Sequence changes in a nanobody against a DUF952 domain-containing protein

The nanobody covers a patch of helices, strands and adjoining loops on its target, a DUF952 domain-containing protein from Pseudomonadota. The patch offers both hydrophobic side chains and backbone groups free to form hydrogen bonds. All structures and effects on binding are computed, and none has been tested by experiment.

Target sequence: MSKIVFKIVTVREWSKATIDGVYSGSADDRRDGFIHLSAQHQLPGTLEKHFKDKGDLVLIAFEASTLGPELKWEQSRGGDLFPHLYGNLSVSEAMWQRHLQNDENGIPRIEEEWFVC

Starting binder sequence: EVQLVESGGGLVQAGGSLRLSCAASGSIADSLILRWYRQAPGKQRELVASILILDVTGYVDSVKGRFTISRDNAENTLYLQMNSLKPEDTAVYYCWDQPNSPTGRSYWGQGTQVTVSS

The two are predicted to dock like this:
């Protein structure tokens, strides 16, 4: 299981979360009943499939152990296990946040150096 | 670590103007979120204005149309232009920074006093 899990949010969503102290999920998360997170290896597919041509995104890192027992690794598309959080993300537990810029194909770019602790 | 130092406060008559500055030791051009807060004696610190990394601004209703948040990346400084000041604007004003950085921490300035006399 990955030690670090990630959420992709808009800058506006994250700004509101920093006021509230918590992030309660996207509209899709609330409909599904849990917050969708990603392991590092799942980010490229998630970004390409769901976040192409978005310009206002932030990648937020969380240590999995701080999220507690509401973090569950559940099978989803392709048989891979994805981290699902049955609760809220606490802003104070964010390890770091990075604004994402798109590459020439409109896919938000991540940098290898961000994932070296 | 980011250090933030506010200046520009003072005593001003109602209807007057002041411009607050917040000088940062680190670059604010890359900050995810920058804000001004204020705290009147005996009250909780309250949000006044925000500016996001893509220059989207927001204001609390009581200051809309009177205050303007801005930044100058060349001077590495956050500003709050305060016009049509009222006695209820009297407070210590603080800047706040959420960096686009390898830390989840946010940073506070030390504050600058604004006093508006009637």
């Amino acid at each position: 299981m990955s030690k670090i899990v990630f959420k992709i949010v808009t800058v506006r969503e994250w700004s509101k979360a920093t006021i509230d102290g918590v992030y309660s999920g996207s509209a899709d998360d609330r409909r599904d009943g849990f917050i969708h997170l990603s392991a590092q290896h799942q980010l490229p597919g998630t970004l390409e499939k769901h976040f192409k041509d978005k310009g206002d995104l932030v990648l937020i890192a969380f240590e999995a152990s701080t999220l507690g027992p509401e973090l569950k690794w559940e099978q989803s598309r392709g048989g891979d296990l994805f981290p699902h959080l049955y609760g809220n993300l606490s802003v104070s537990e964010a390890m770091w946040q990075r604004h994402l810029q798109n590459d020439e194909n409109g896919i938000p770019r991540i940098e290898e150096e961000w994932f070296v602790c | 670590e980011v250090q933030l130092v506010e200046s520009g406060g003072g005593l001003v008559q109602a209807g007057g103007s002041l411009r607050l500055s917040c000088a940062a030791s680190g670059s604010i051009a890359d900050s995810l979120i920058l804000r001004w807060y204020r705290q009147a004696p005996g009250k909780q610190r309250e949000l006044v204005a925000s500016i996001l990394i893509l220059d989207v601004t927001g204001y609390v209703d009581s200051v809309k149309g009177r205050f303007t948040i801005s930044r100058d990346n060349a001077e590495n400084t956050l500003y709050l232009q305060m016009n049509s000041l009222k006695p209820e604007d009297t407070a210590v004003y603080y800047c706040w920074d959420q960096p686009n950085s390898p830390t989840g921490r946010s940073y506070w300035g030390q504050g600058t006093q604004v006093t508006v006399s009637s």

Numbering is sequential along each chain and follows no antibody scheme. In the starting binder, L32 rests against target V58, Q97 and H99, while I33, R35, L47, L52 and I53 meet the target's helical stretch from V11 to I19. Binder L54 lies against target D56, and CDR3 runs along the target strand from M95 to H99. Each design is compared with its parent, the best design up to that point.

(1) The N100T/S101D/G104N variant is predicted to engage the target far less strongly than the starting binder. All three changes lie in CDR3. Binder N100 packs against target R98 and hydrogen bonds to the H99 backbone, whereas T100 only grazes target Q97. Neither D101 nor N104 holds a lasting contact. The binder shifts, losing its backbone hydrogen bonds to target M95 and Q97. Release of the strand probably explains the drop, but no single change can be blamed. The starting binder remains the parent.

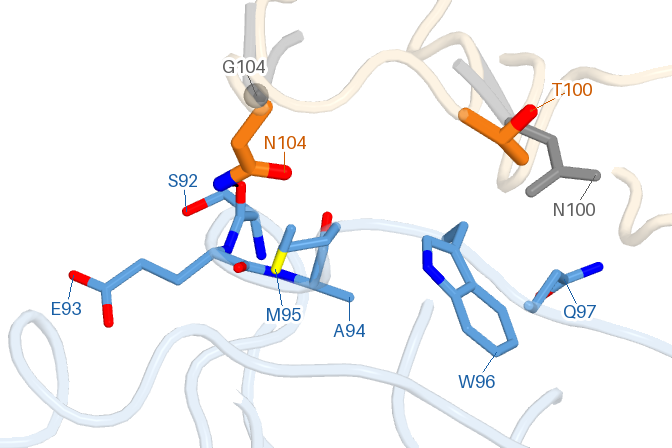
N100T and G104N near target S92 to Q97, with the parent overlaid on the variant's pose, old side chains in gray, new ones in orange and target residues in blue. In every panel, a dashed line is a polar contact in that particular model; the discussion ignores those that don't recur across predictions.

(2) The N100S/G104N form grips the target more tightly in the model. Binder S100 gives up packing against target R98 but keeps the hydrogen bond to the H99 backbone. Binder N104 retains glycine's backbone bond with target M95, and also packs against A94 and bonds to its backbone. This extra attachment plausibly supplies the gain, although the changes are not tested separately. Both are carried forward.

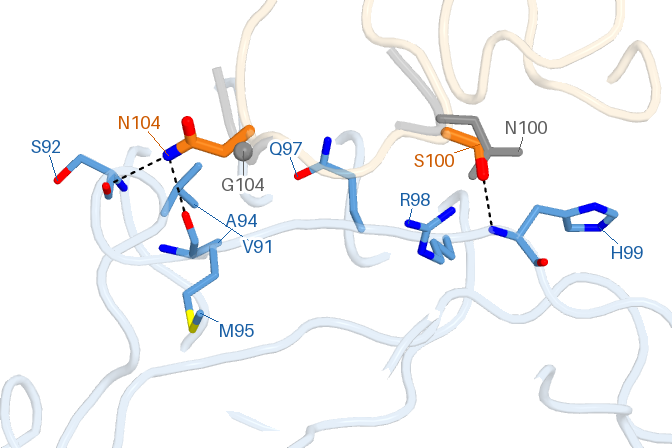
N100S and G104N with target A94, M95, R98 and H99.

(3) With the parent as the baseline, I33Q/L54Y/S100W sharply lowers predicted affinity. In the parent, I33 of CDR1 lies against target W14 and S15, L54 of CDR2 meets target D56, and S100 bonds to the target H99 backbone. The variant cannot be placed reliably, so its contacts are unknown. Added polarity at position 33 or bulky rings at the other two could be responsible. The parent is kept.

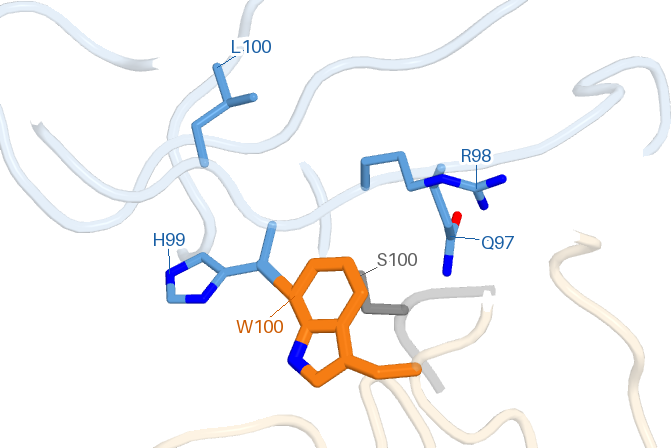
S100W beside target Q97, R98, H99 and L100.

(4) The G58D variant is expected to engage the target more strongly than the parent. Neither glycine nor aspartate at this CDR2 position keeps a steady contact, although framework L47 regains the packing against target I19 seen in the starting binder. Attraction between the new carboxylate and nearby target R12 is possible, but the direct contacts do not establish a cause. G58D is carried forward.

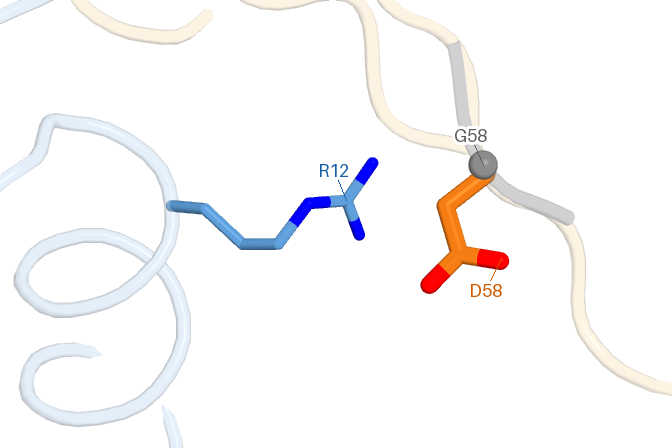
G58D and target R12.

(5) The S101E form is predicted to grip the target less tightly. Serine and glutamate at this CDR3 position make the same main-chain hydrogen bond with the backbone of target Q97, and the acid gains no salt bridge to neighboring R98. The contacts leave the loss unexplained, and the change is dropped.

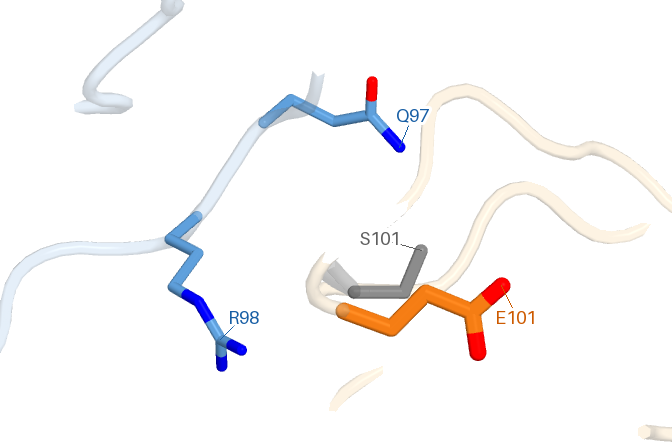
S101E beside target Q97 and R98.

(6) Relative to the parent, R35Q/I53D/S100N greatly lowers computed affinity. Binder R35 in CDR1 normally hydrogen bonds to target S15 and T18 and packs against I19. I53 in CDR2 contacts target V11 and H99, and S100 bonds to the target H99 backbone. No dependable pose emerges for the variant. Shortening residue 35 and placing a charge beside target V11 are both plausible costs. None of the changes is kept.

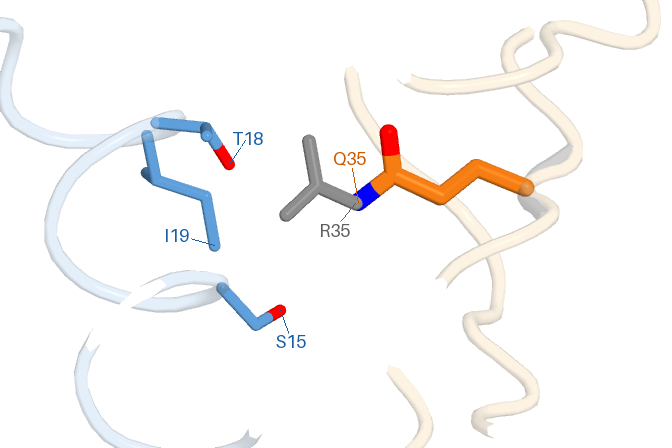
R35Q, overlaid on the parent's pose, with target S15, T18 and I19.

(7) The R35Y variant is predicted to engage the target far less strongly than the parent. This change alone leaves the binder without a reliable placement. Arginine's long chain ends in several hydrogen-bond donors, which reach the side chain and backbone of target S15 as well as T18. A rigid ring with one hydroxyl probably cannot reproduce that arrangement. R35 stays.

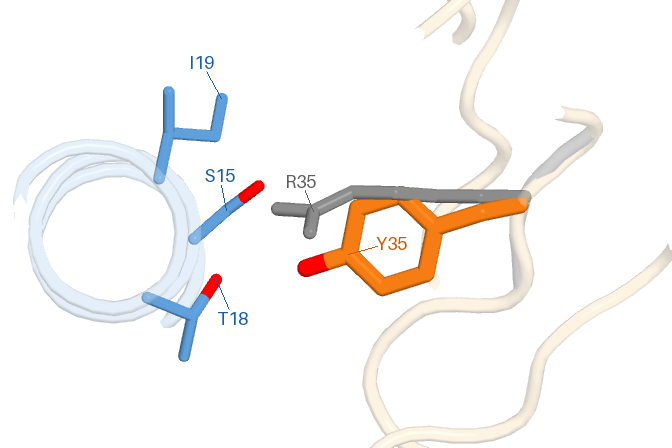
R35Y, superimposed on the parent's pose, beside target S15, T18 and I19.

(8) The L32F/I33E/S100D form grips the target much less tightly in the model. In CDR1, F32 keeps leucine's contacts with target V58 and Q97 but exchanges H99 for W14, while E33 loses the packing against target W14 and S15 and only brushes T18. Binder D100 trades the bond to target H99 for a salt bridge with R98. The pose shifts, and binder R35 loses its hydrogen bonds to the helix. The salt bridge and new helix contacts from binder L47 and L52 apparently cannot compensate, and the parent stands.

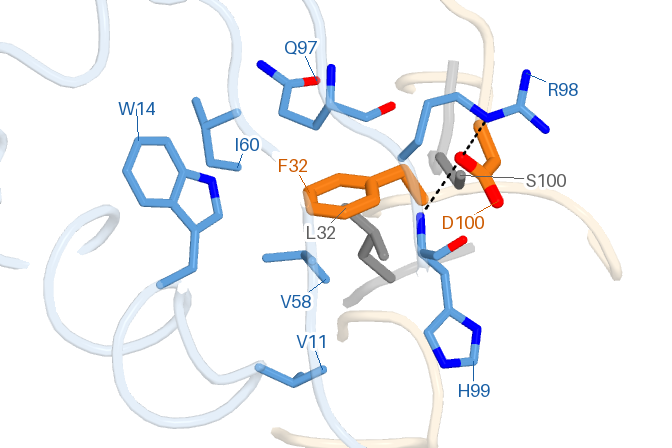
L32F and S100D with target W14, V58, Q97, R98 and H99.

(9) Against the parent, L52F/S100T/T103S lowers predicted affinity. In CDR2, F52 adds target S15 to leucine's contacts with V11 and R12. Binder T100 bonds to the backbone of target Q97 as well as H99, S103 preserves the backbone bond to Q97, and binder D58 gains a salt bridge with target R12. However, binder L32 loses target H99 and binder I33 loses target W14. That CDR1 packing may be worth more than the added contacts. The changes are discarded.

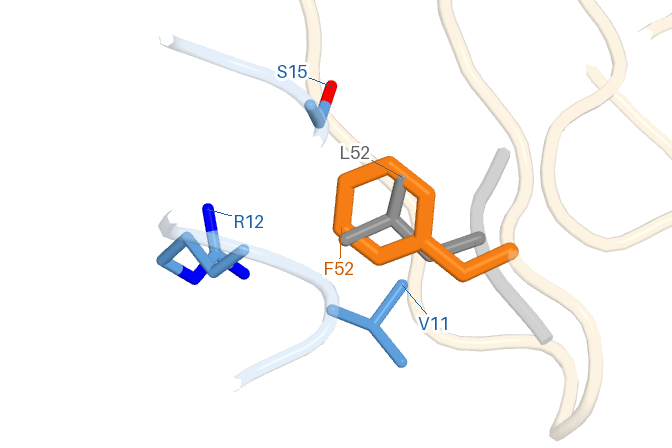
L52F beside target V11, R12 and S15.

(10) The P99R/S101G/T103N variant is computed to engage the target more strongly than the parent. All three CDR3 positions hydrogen bond to target Q97 through their backbones, both before and after, so the contacts do not account for the gain. Removing a proline and introducing a glycine may let the loop follow the strand with less strain, but no change is isolated. All three are carried forward.

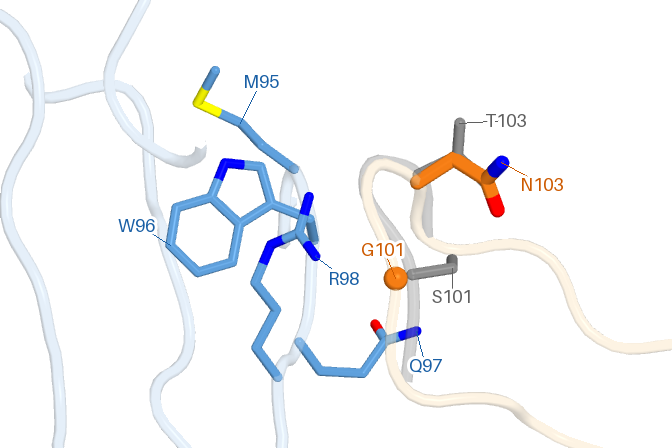
S101G and T103N along target M95, W96, Q97 and R98.

(11) The I33E/S100D/N103T form is expected to grip the target far less tightly. Binder E33 replaces packing against target W14 and S15 with a hydrogen bond to S15. D100 keeps the bond to target H99 and adds packing against R98, while T103 loses the bond to target Q97 and only skims M95 and W96. The binder's own W96 now meets the helix, but R35 loses its hydrogen bonds there. Design 8 shares both I33E/S100D and this loss, suggesting that one or both acids disturb R35. The parent is retained.

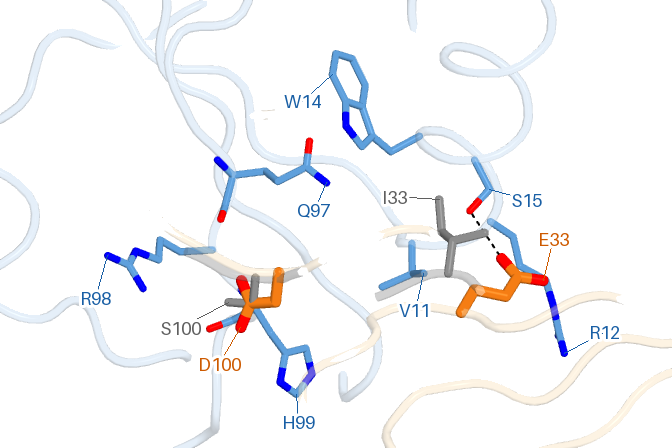
I33E and S100D with target W14, S15, R98 and H99.

(12) With the parent as the baseline, I53L/G101R steeply lowers modeled affinity. The parent's I53 sits against target V11 and H99, and its G101 pairs with the backbone of target Q97. The variant's placement is too uncertain to assign contacts. Leucine's different branching may fit poorly, or arginine may crowd the loop against the strand. Neither change is kept.

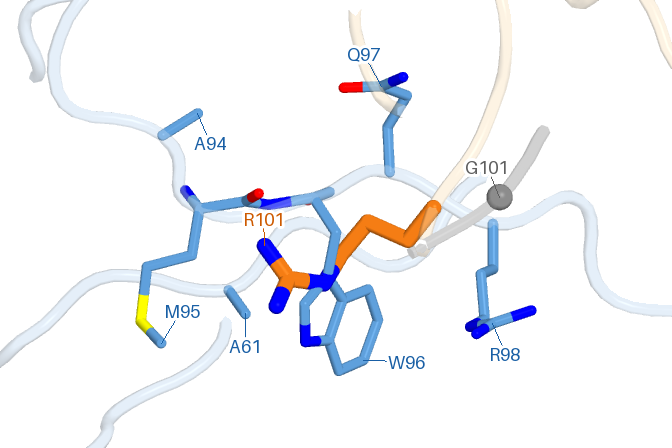
G101R, overlaid on the parent's pose, near target A61 and A94 to R98.

(13) The N103L variant is predicted to engage the target less strongly than the parent. The backbone hydrogen bond from this CDR3 position to target Q97 survives, so the contacts offer no explanation. A polar side chain may suit the loop better than a hydrophobic one of similar size. N103 stays.

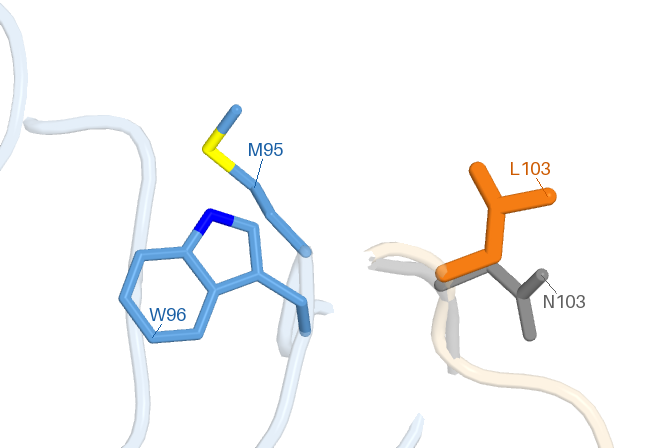
N103L beside target M95 and W96.

(14) The N104W form has a weaker predicted grip on the target. Tryptophan keeps the backbone bond with target M95 and spreads its packing from A94 to W14, V91 and Q97, but forfeits asparagine's hydrogen bonds to the V91 and A94 backbones. Binder I33 also loses target W14, and binder L54 loses target G55. This site appears to reward a compact amide that satisfies backbone groups over a large ring, and N104 is retained.

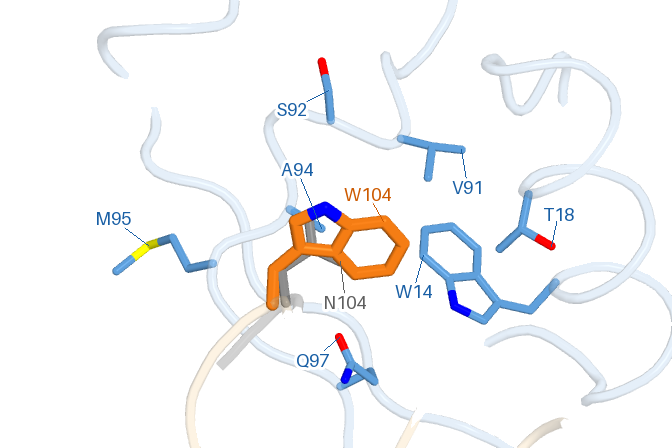
N104W among target W14, V91, A94, M95 and Q97.

(15) Compared with the parent, L52G/P102L greatly reduces expected affinity. Glycine removes the CDR2 side chain that covers target V11, R12 and S15, leaving no stable contact there. In CDR3, P102 rests against target R98, whereas L102 meets target E63 and M95, with the binder in a different pose. Loss of hydrophobic cover on the helix is a likely contributor, though either change could be responsible. Both are dropped.

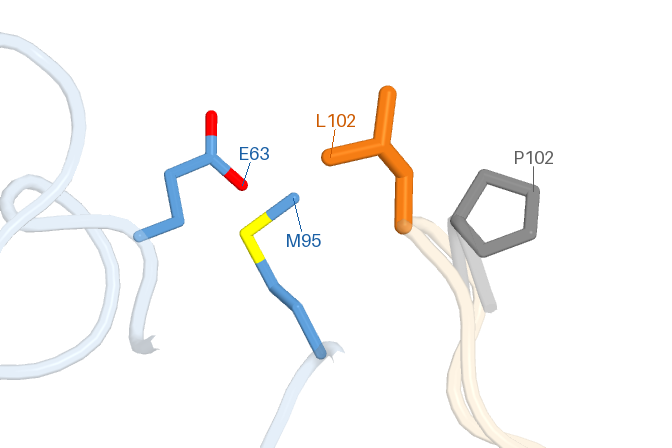
P102L with target E63 and M95, the parent overlaid on the variant's pose.

(16) The L54V/P102V variant is predicted to engage the target about as strongly as the parent. Binder V54 keeps contact with target D56 but no longer reaches G55. V102 replaces proline's packing against target R98 with glancing contacts to M95, W96 and R98. Both positions seem to tolerate a small hydrophobic residue, at least in combination. With no clear gain, the parent is unchanged.

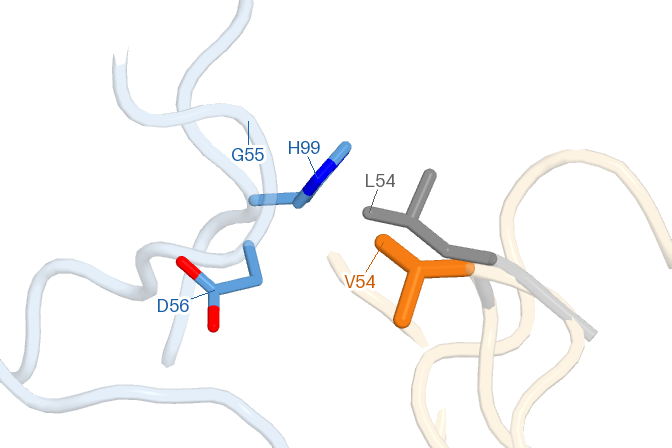
L54V near target G55, D56 and H99.

(17) The P102E form grips the target far less tightly in the model. Proline's packing against target R98 disappears, and glutamate finds no steady partner despite its complementary charge. Since valine is tolerated in design 16, the proline ring itself seems dispensable, and a compact nonpolar side chain may be what this part of CDR3 needs. The change is rejected.

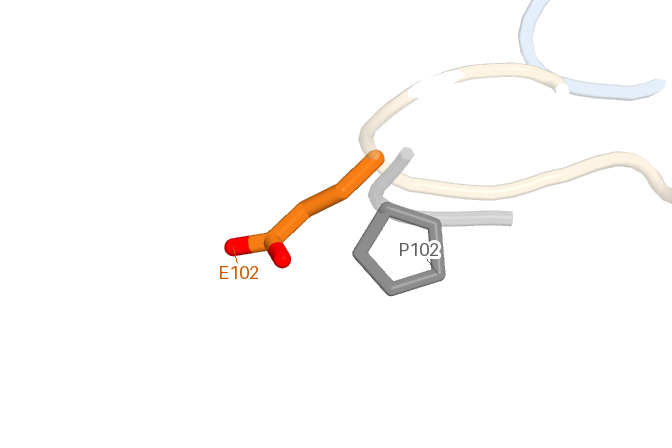
P102E, with the parent overlaid on the variant's pose.

The best binder overall is design 10, which carries G58D/P99R/N100S/S101G/T103N/G104N. It is predicted to bind far more strongly than the starting nanobody, and its interface is modeled with confidence.

Final binder sequence: EVQLVESGGGLVQAGGSLRLSCAASGSIADSLILRWYRQAPGKQRELVASILILDVTDYVDSVKGRFTISRDNAENTLYLQMNSLKPEDTAVYYCWDQRSGPNNRSYWGQGTQVTVSS

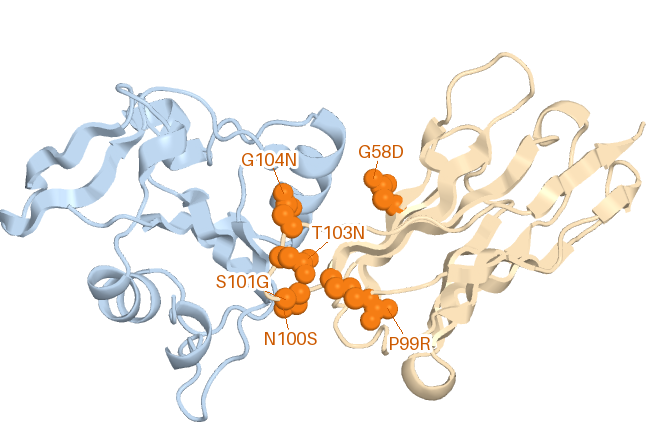
The final complex, with the target in pale blue, the binder in pale orange and side chains that differ from the start as orange spheres.

The predictions favor a binder that holds the target's helix and strand together. On the helix, they favor arginine at binder position 35, bonding to target S15 and T18, supported by aliphatic side chains at 33, 47, 52 and 53. Binder L32 extends this packing to the strands, leucine or valine serves at 54, and aspartate is preferred to glycine at 58.

Along the strand, the predictions favor a CDR3 that bonds largely through or to backbone groups. Binder S100 reaches target H99, the R99/G101/N103 combination holds target Q97, and N104 ties down target V91, A94 and M95, while a compact nonpolar residue suits position 102. They disfavor tyrosine at 35, glutamate at 101 or 102, leucine at 103 and tryptophan at 104, along with combinations that make 33 or 53 polar or strip the side chain from 52. Extra aromatic packing or a new salt bridge brings no predicted net gain in designs that give up existing CDR1 contacts.